The starting design is a 70-residue minibinder that lays one strand and several helices against a bacterial peptidyl-prolyl cis-trans isomerase.

Target sequence: MTQSVQPDSLVTLHYRIALENGQPLISTFEGTPATLQMGAGELLPSLERMLAGLPVGTHQQFTLAPEDAFGPYNPELVEHVKREHMPEEEIEAMTIMEFGAPDGTRYSGLVREINDAFAVVDFNHPLAGKTIRFEVDIIGVV

Starting binder sequence: GFFYIRKLSPRDALFIYGMRFVTVKRFKKSKEYRIFAINAMLVLLEEIGDDESFEKLKKEFEELKKEVEQ

Here is the predicted structure of the unmutated complex.
Amino acid sequence: MTQSVQPDSLVTLHYRIALENGQPLISTFEGTPATLQMGAGELLPSLERMLAGLPVGTHQQFTLAPEDAFGPYNPELVEHVKREHMPEEEIEAMTIMEFGAPDGTRYSGLVREINDAFAVVDFNHPLAGKTIRFEVDIIGVV
Amino acid sequence: GFFYIRKLSPRDALFIYGMRFVTVKRFKKSKEYRIFAINAMLVLLEEIGDDESFEKLKKEFEELKKEVEQ
Repeated sequence: MTQSVQPDSLVTLHYRIALENGQPLISTFEGTPATLQMGAGELLPSLERMLAGLPVGTHQQFTLAPEDAFGPYNPELVEHVKREHMPEEEIEAMTIMEFGAPDGTRYSGLVREINDAFAVVDFNHPLAGKTIRFEVDIIGVV
Repeated sequence: GFFYIRKLSPRDALFIYGMRFVTVKRFKKSKEYRIFAINAMLVLLEEIGDDESFEKLKKEFEELKKEVEQ
């Protein structure tokens, strides 16, 4: 009887996550398969859901739109921060900055531009707006 | 307004960007997920441009990737 991925399965698989153009972000195919405990939050929930019910021996590719991956690119997350609010030290474009809110929330942003008046800081995730390809090869299910 | 603003090292930034996929415990134990986060940053840096500032940060992430791969 062929076994299939269940909500609490321990799954042995090869996987690859890549951009839409095929550029790999992570891949196990060149080496040892990974082990994944379903239901433990070890993988992005939308990717984990795509594994549900897959039988052993499945080799399949999924395409995730940004809303199911790292979110849409949001232009409203690009902020102008007054230079006087930035640290005095020299800051170049392409500097990664941490912004701490009074409630303890931490944000990271990439300084896209900086001049004497302000910095243009992009708070989007690096993969925001990207379609992701998720390839799996289900080797074992326990 | 923000309580503080500070520079992040490439190493510290990986933690923030990598958390969308895995728990903190698995991220710290798995070189694969650290490599994922580095590759995500390299994708972003490649799309933005190739001026000197980009190349400096790109080199920092490439060095970190070599460390992780060891």

The binder's strand pairs with the target strand running from I96 to G100. Its third helix crosses target L25, I26, P126 and L127, while its fourth covers target M94 and I96. All structures and outcomes here are computed predictions, untested by experiment. Each trial makes two replacements in the binder and is compared with the baseline, the best design so far.

Trial 1 combines Y17F and A40F. Loop residue Y17 hydrogen-bonds to target S108 and touches P126, while A40 in the third helix rests on target L127. The pair is predicted to destabilize the complex greatly, and no reliable pose emerges. Losing the hydroxyl or forcing a ring into an alanine's space could each be responsible.

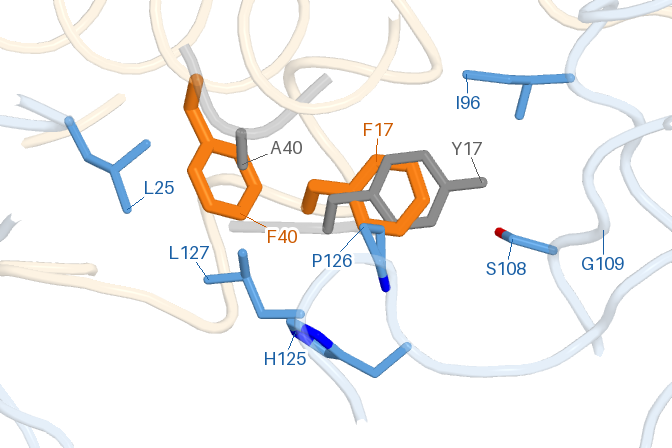
Y17F and A40F near target S108, P126 and L127, with old side chains gray, new ones orange and target residues blue. Dashes in these pictures mark polar contacts in a single prediction; the text counts only contacts that most of the models share.

Trial 2 makes F2V and E47H. Near the binder's N-terminus, F2 lies against target F99, G100 and Y107; in the third helix, E47 forms a salt bridge with target K130. The variant ranks lower. Its placement is uncertain, so reduced nonpolar coverage and the lost charge are only possible causes.

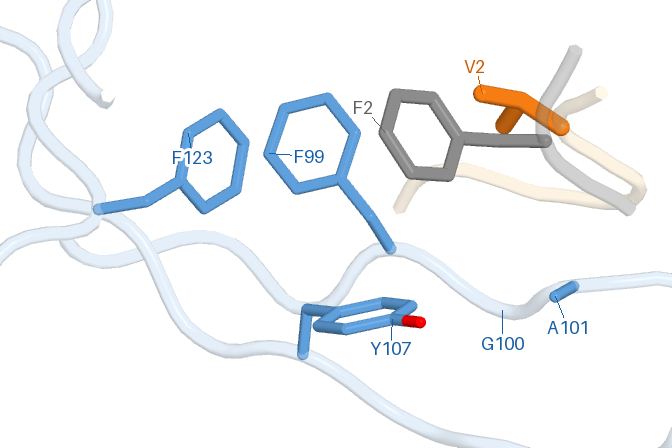
F2V beside target F99, G100 and Y107.

Trial 3 pairs Y4H with F54W. Strand residue Y4 hydrogen-bonds to target E98 and the G100 backbone, and F54 in the fourth helix grazes target M94. Predicted affinity is essentially unchanged. H4 keeps little contact while W54 settles against M94, so a loss and a gain may cancel.

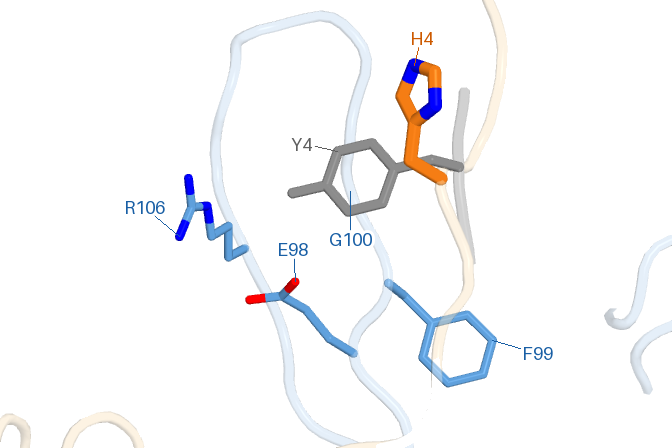
Y4H beside target E98 and G100.

Trial 4 tests I16L and Y33F. I16 in the first helix touches target S108, while Y33 in the third hydrogen-bonds to target Y15 and leans on I26. The design ranks about level with the baseline. L16 adds contact with target E98 and F33 has no steady partner, suggesting that the tyrosine's contacts are dispensable or compensated.

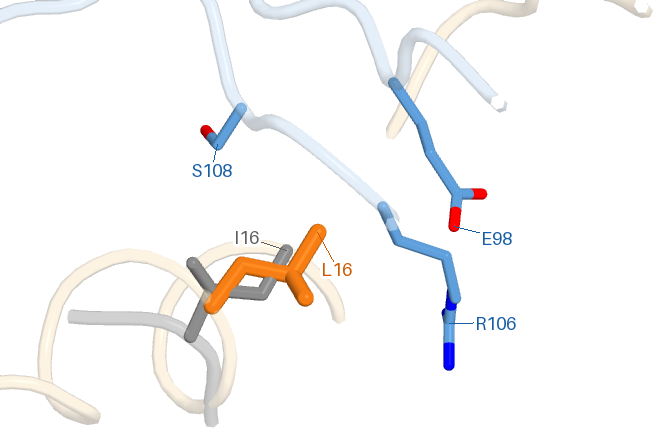
I16L near target E98 and S108.

Trial 5 introduces R26G and A40S. R26 in the second helix forms a salt bridge with target E42, and A40 meets target L127. The computed effect is neutral. G26 loses contact, binder T23 reaches target G41, and S40 still meets L127, probably because serine is nearly as small as alanine.

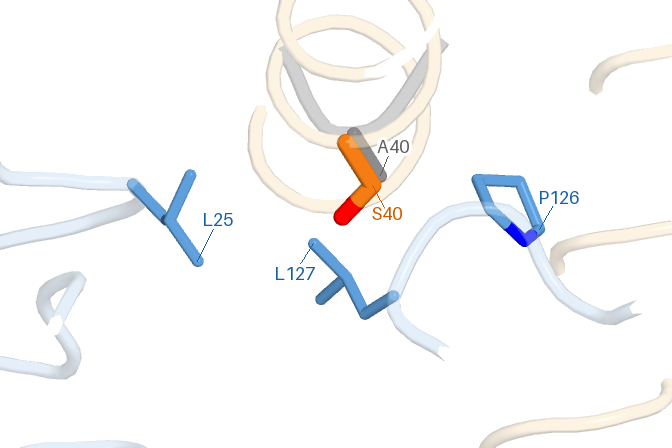
A40S among target L25, P126 and L127.

Trial 6 makes Y4L, where the tyrosine lies along target E98 and G100, and E32I, where the third helix touches target I26. The ranking hardly moves. L4 occupies a different site, against target M86, I91, M97 and F99, and I32 adds target Y15. A nonpolar residue at position 4 appears able to shift the strand, though contacts lost by its neighbors may offset any gain.

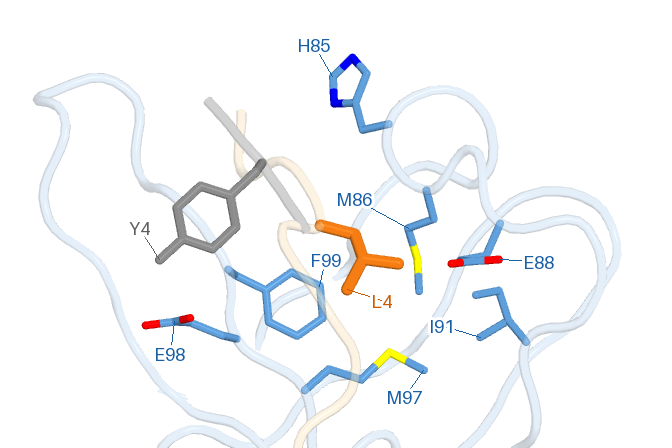
Y4L near target M86, I91, M97 and F99, with the old binder laid onto the new pose.

Trial 7 combines R20H and E32M. Loop residue R20 rests on target H125, and E32 on target I26. Predicted affinity stays about the same. H20 retains H125 and M32 spreads across target Y15, I26 and T28, so the wider coverage brings no evident benefit.

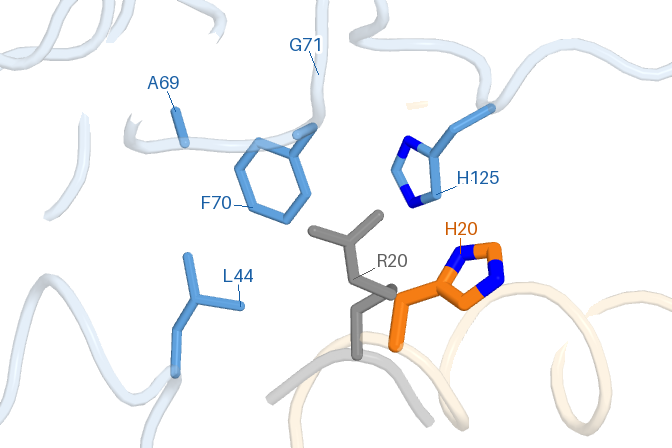
R20H near target F70 and H125.

Trial 8 tests N39G and L57K. N39 in the third helix hydrogen-bonds to the backbone of target L25, and L57 in the fourth covers target M94 and I96. The pair is computed to be unfavorable, with no dependable pose. Glycine removes the bonding side chain and may loosen the helix, while lysine brings charge to a nonpolar patch; either could matter.

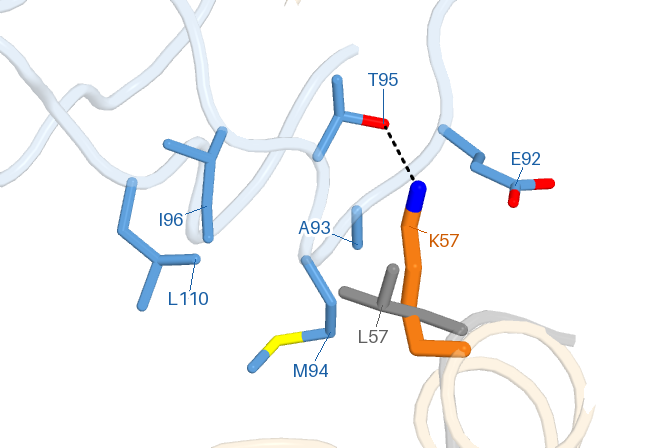
L57K beside target M94 and I96.

Trial 9 introduces A13M and L44M. A13 in the first helix touches target I96, and binder L44 in the third touches target P126. Predicted stability is little changed. Both methionines keep those partners and M13 adds target S108, suggesting room for flexible nonpolar chains.

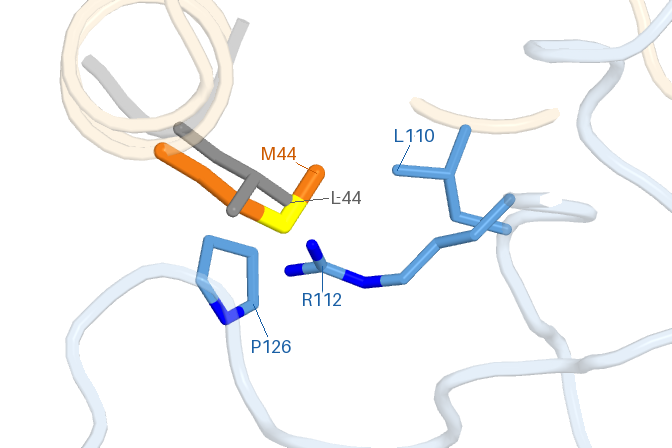
Binder L44M near target L110, R112 and P126.

Trial 10 makes I16A and R26H, at residues that contact target S108 and E42, respectively. It ranks alongside the baseline, which is still the starting design. A16 scarcely reaches S108, and H26 touches E42 without a salt bridge. As in trial 5, that charge pair seems to contribute little.

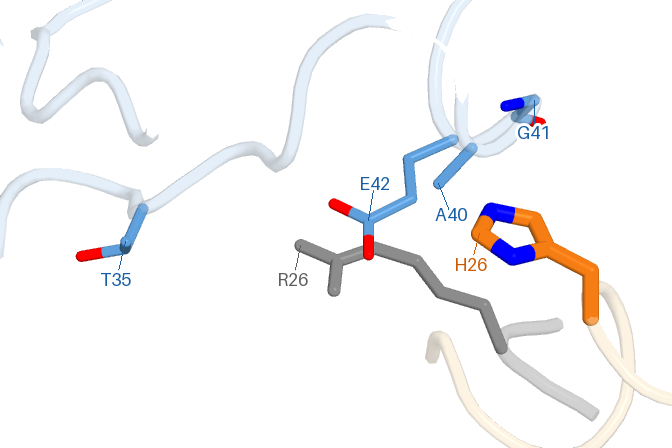
R26H beside target G41 and E42.

Trial 11 pairs F2N with Y4P. F2 lies on target F99, G100 and Y107, and Y4 bonds to target E98 and G100. Predicted affinity increases, and both replacements enter the baseline. N2 keeps F99 and Y107, while P4 nestles among target V81, H85, M86, P87 and F99. Binder I5 gives up M86 and P87 and gains a backbone hydrogen bond with target E98. Proline's compact ring plausibly suits this largely nonpolar pocket and realigns the strand, although its contribution cannot be separated from that of N2.

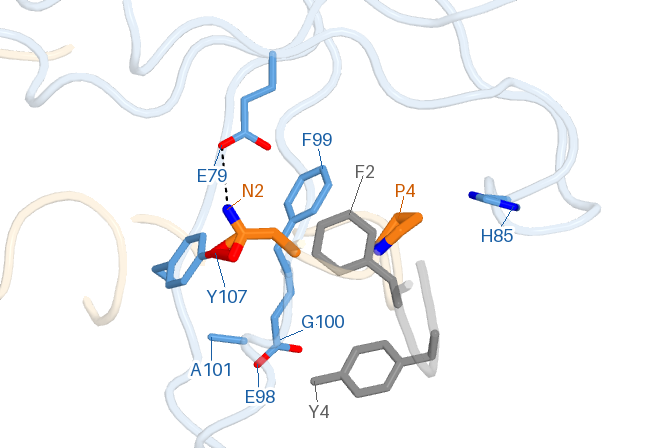
Y4P and F2N near target H85, F99 and Y107, with the old binder laid onto the new pose.

Trial 12 tests F3G and I16K. Strand residue F3 pairs with the backbone of target G100 and touches P102; I16 now contacts target E98, Y107 and S108. The variant ranks far lower. G3 keeps the backbone bond and K16 forms a salt bridge with E98, but binder N2 loses target F99 and Y107, and P4 loses target V81. Glycine may slacken the strand, or lysine's charge may be a poor exchange for nonpolar packing.

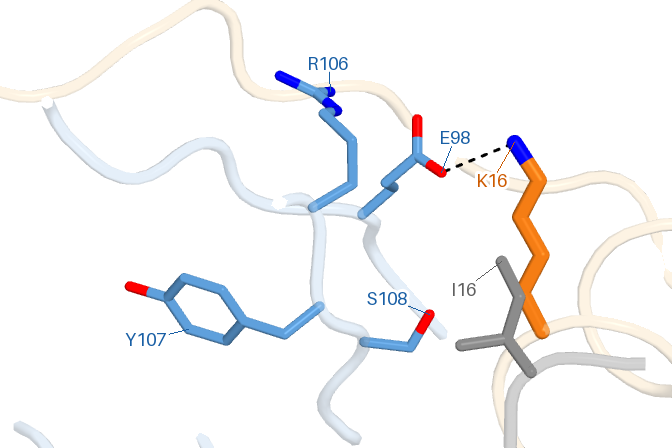
I16K near target E98, Y107 and S108.

Trial 13 combines V24S and L44Y. Loop residue V24 lies against target G41 and E42, and binder L44 against target P126. The pair is predicted to stabilize the complex and is carried forward. Binder S24 and T23 both make backbone hydrogen bonds with target G41. Y44 keeps P126, adds target L110 and hydrogen-bonds to target D122. Tyrosine seems suited to a nonpolar surface with a charged rim, though the better-paired loop could also explain the gain.

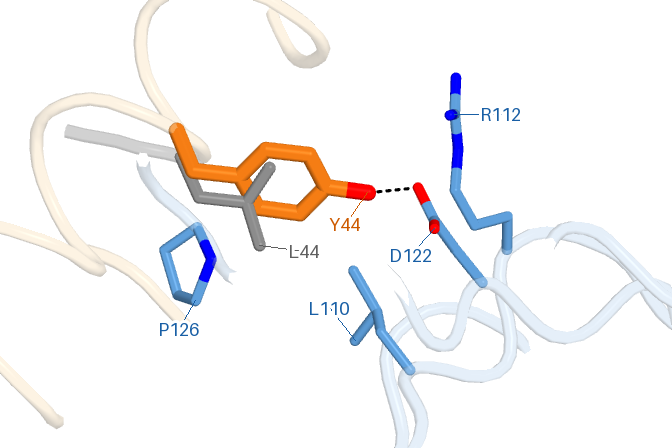
Binder L44Y among target L110, R112, D122 and P126.

Trial 14 makes I16L and F54T, at residues now touching target E98 and M94, respectively. The result is computed to be favorable and becomes the baseline. Both new side chains keep the same partners, so the contacts do not explain the gain. I16L was part of a neutral pair in trial 4, leaving open whether F54T or the changed surroundings matter more.

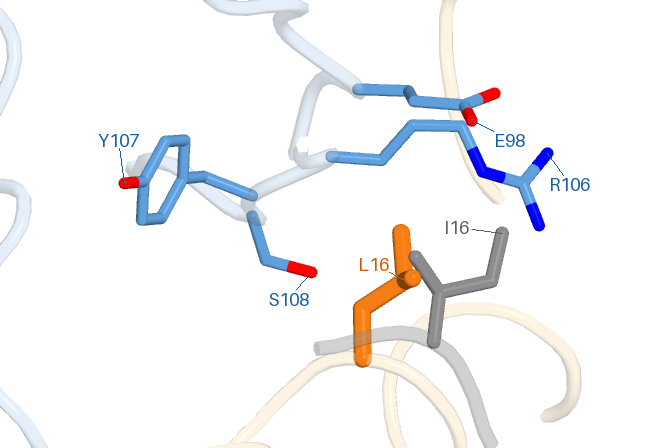
I16L beside target E98, Y107 and S108.

Trial 15 introduces T23V and A40S. Loop residue T23 shares a backbone hydrogen bond with target G41, and A40 sits on target L127. Predicted affinity decreases. S40 holds its contact, but V23 disengages and binder V22 loses target E42. Since A40S was tolerated in trial 5, a disturbed loop is the likelier cause, though it is not isolated.

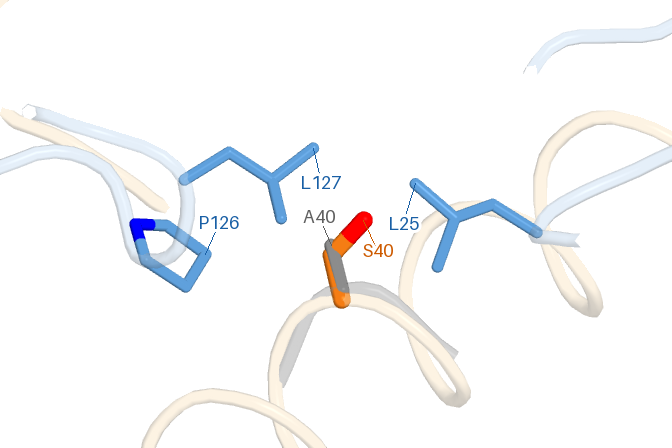
A40S near target L25 and L127.

Trial 16 tests E47D and I48F in the third helix. E47 pairs with target K130, while I48 touches target M94 and R112. The ranking is about the same, and the baseline stands. D47 preserves the salt bridge and F48 adds target L110, but binder Y44 loses a hydrogen bond to target R112, perhaps cancelling the extra packing.

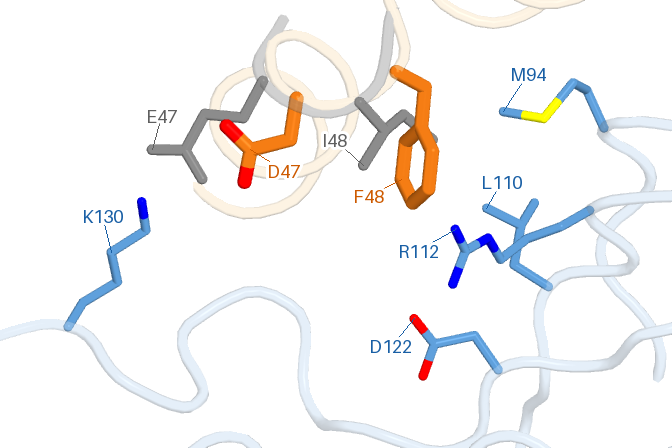
I48F and E47D near target M94, L110, R112 and K130.

Trial 17 combines F3I and A40S. F3 lies on target G100 and A101, and A40 on target L127. Predicted affinity holds steady, and neither replacement is kept. I3 retains the backbone bond to G100, and S40 still touches L127. Set beside trial 12, this suggests that position 3 needs no aromatic ring but may benefit from a strand-favoring residue.

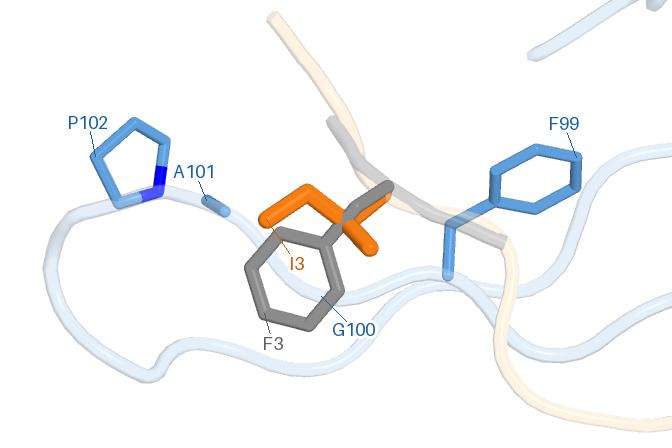
F3I beside target G100, A101 and P102.

The best design overall comes from trial 14. It carries F2N, Y4P, I16L, V24S, L44Y and F54T, ranks far higher than the start, and has a confidently predicted interface.

Final binder sequence: GNFPIRKLSPRDALFLYGMRFVTSKRFKKSKEYRIFAINAMLVYLEEIGDDESTEKLKKEFEELKKEVEQ

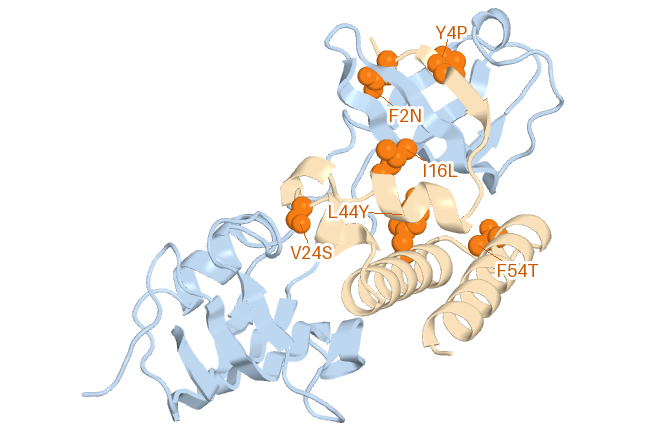
The final complex, with the target pale blue, the binder pale orange and side chains that differ from the start as orange spheres.

The predictions favor a binder whose residues 3 to 8 pair through their backbone with target I96, E98 and G100, with proline at position 4, accompanied by N2, filling the pocket around target M86 and F99. They also favor small polar residues at positions 23 and 24 against target G41, and tyrosine at 44 spanning target L110 and P126 while bonding to R112 and D122. The best design keeps a small residue at 40, asparagine at 39 and an acid at 47 facing target K130. Binder F21 and F36 cover target F70, and L57 and F61 cover target I96, though those phenylalanines were never varied. L16 and T54 are favored together, for unclear reasons.

Because every replacement came with a partner, the cautions are inferences. The predictions argue against glycine at 3 or 39, lysine at 16 or 57, a bulky ring at 40, removal of the hydroxyl at 17 or 23, and valine at 2 combined with loss of the acid at 47. Extra contacts alone, even a new salt bridge, do not reliably raise predicted affinity.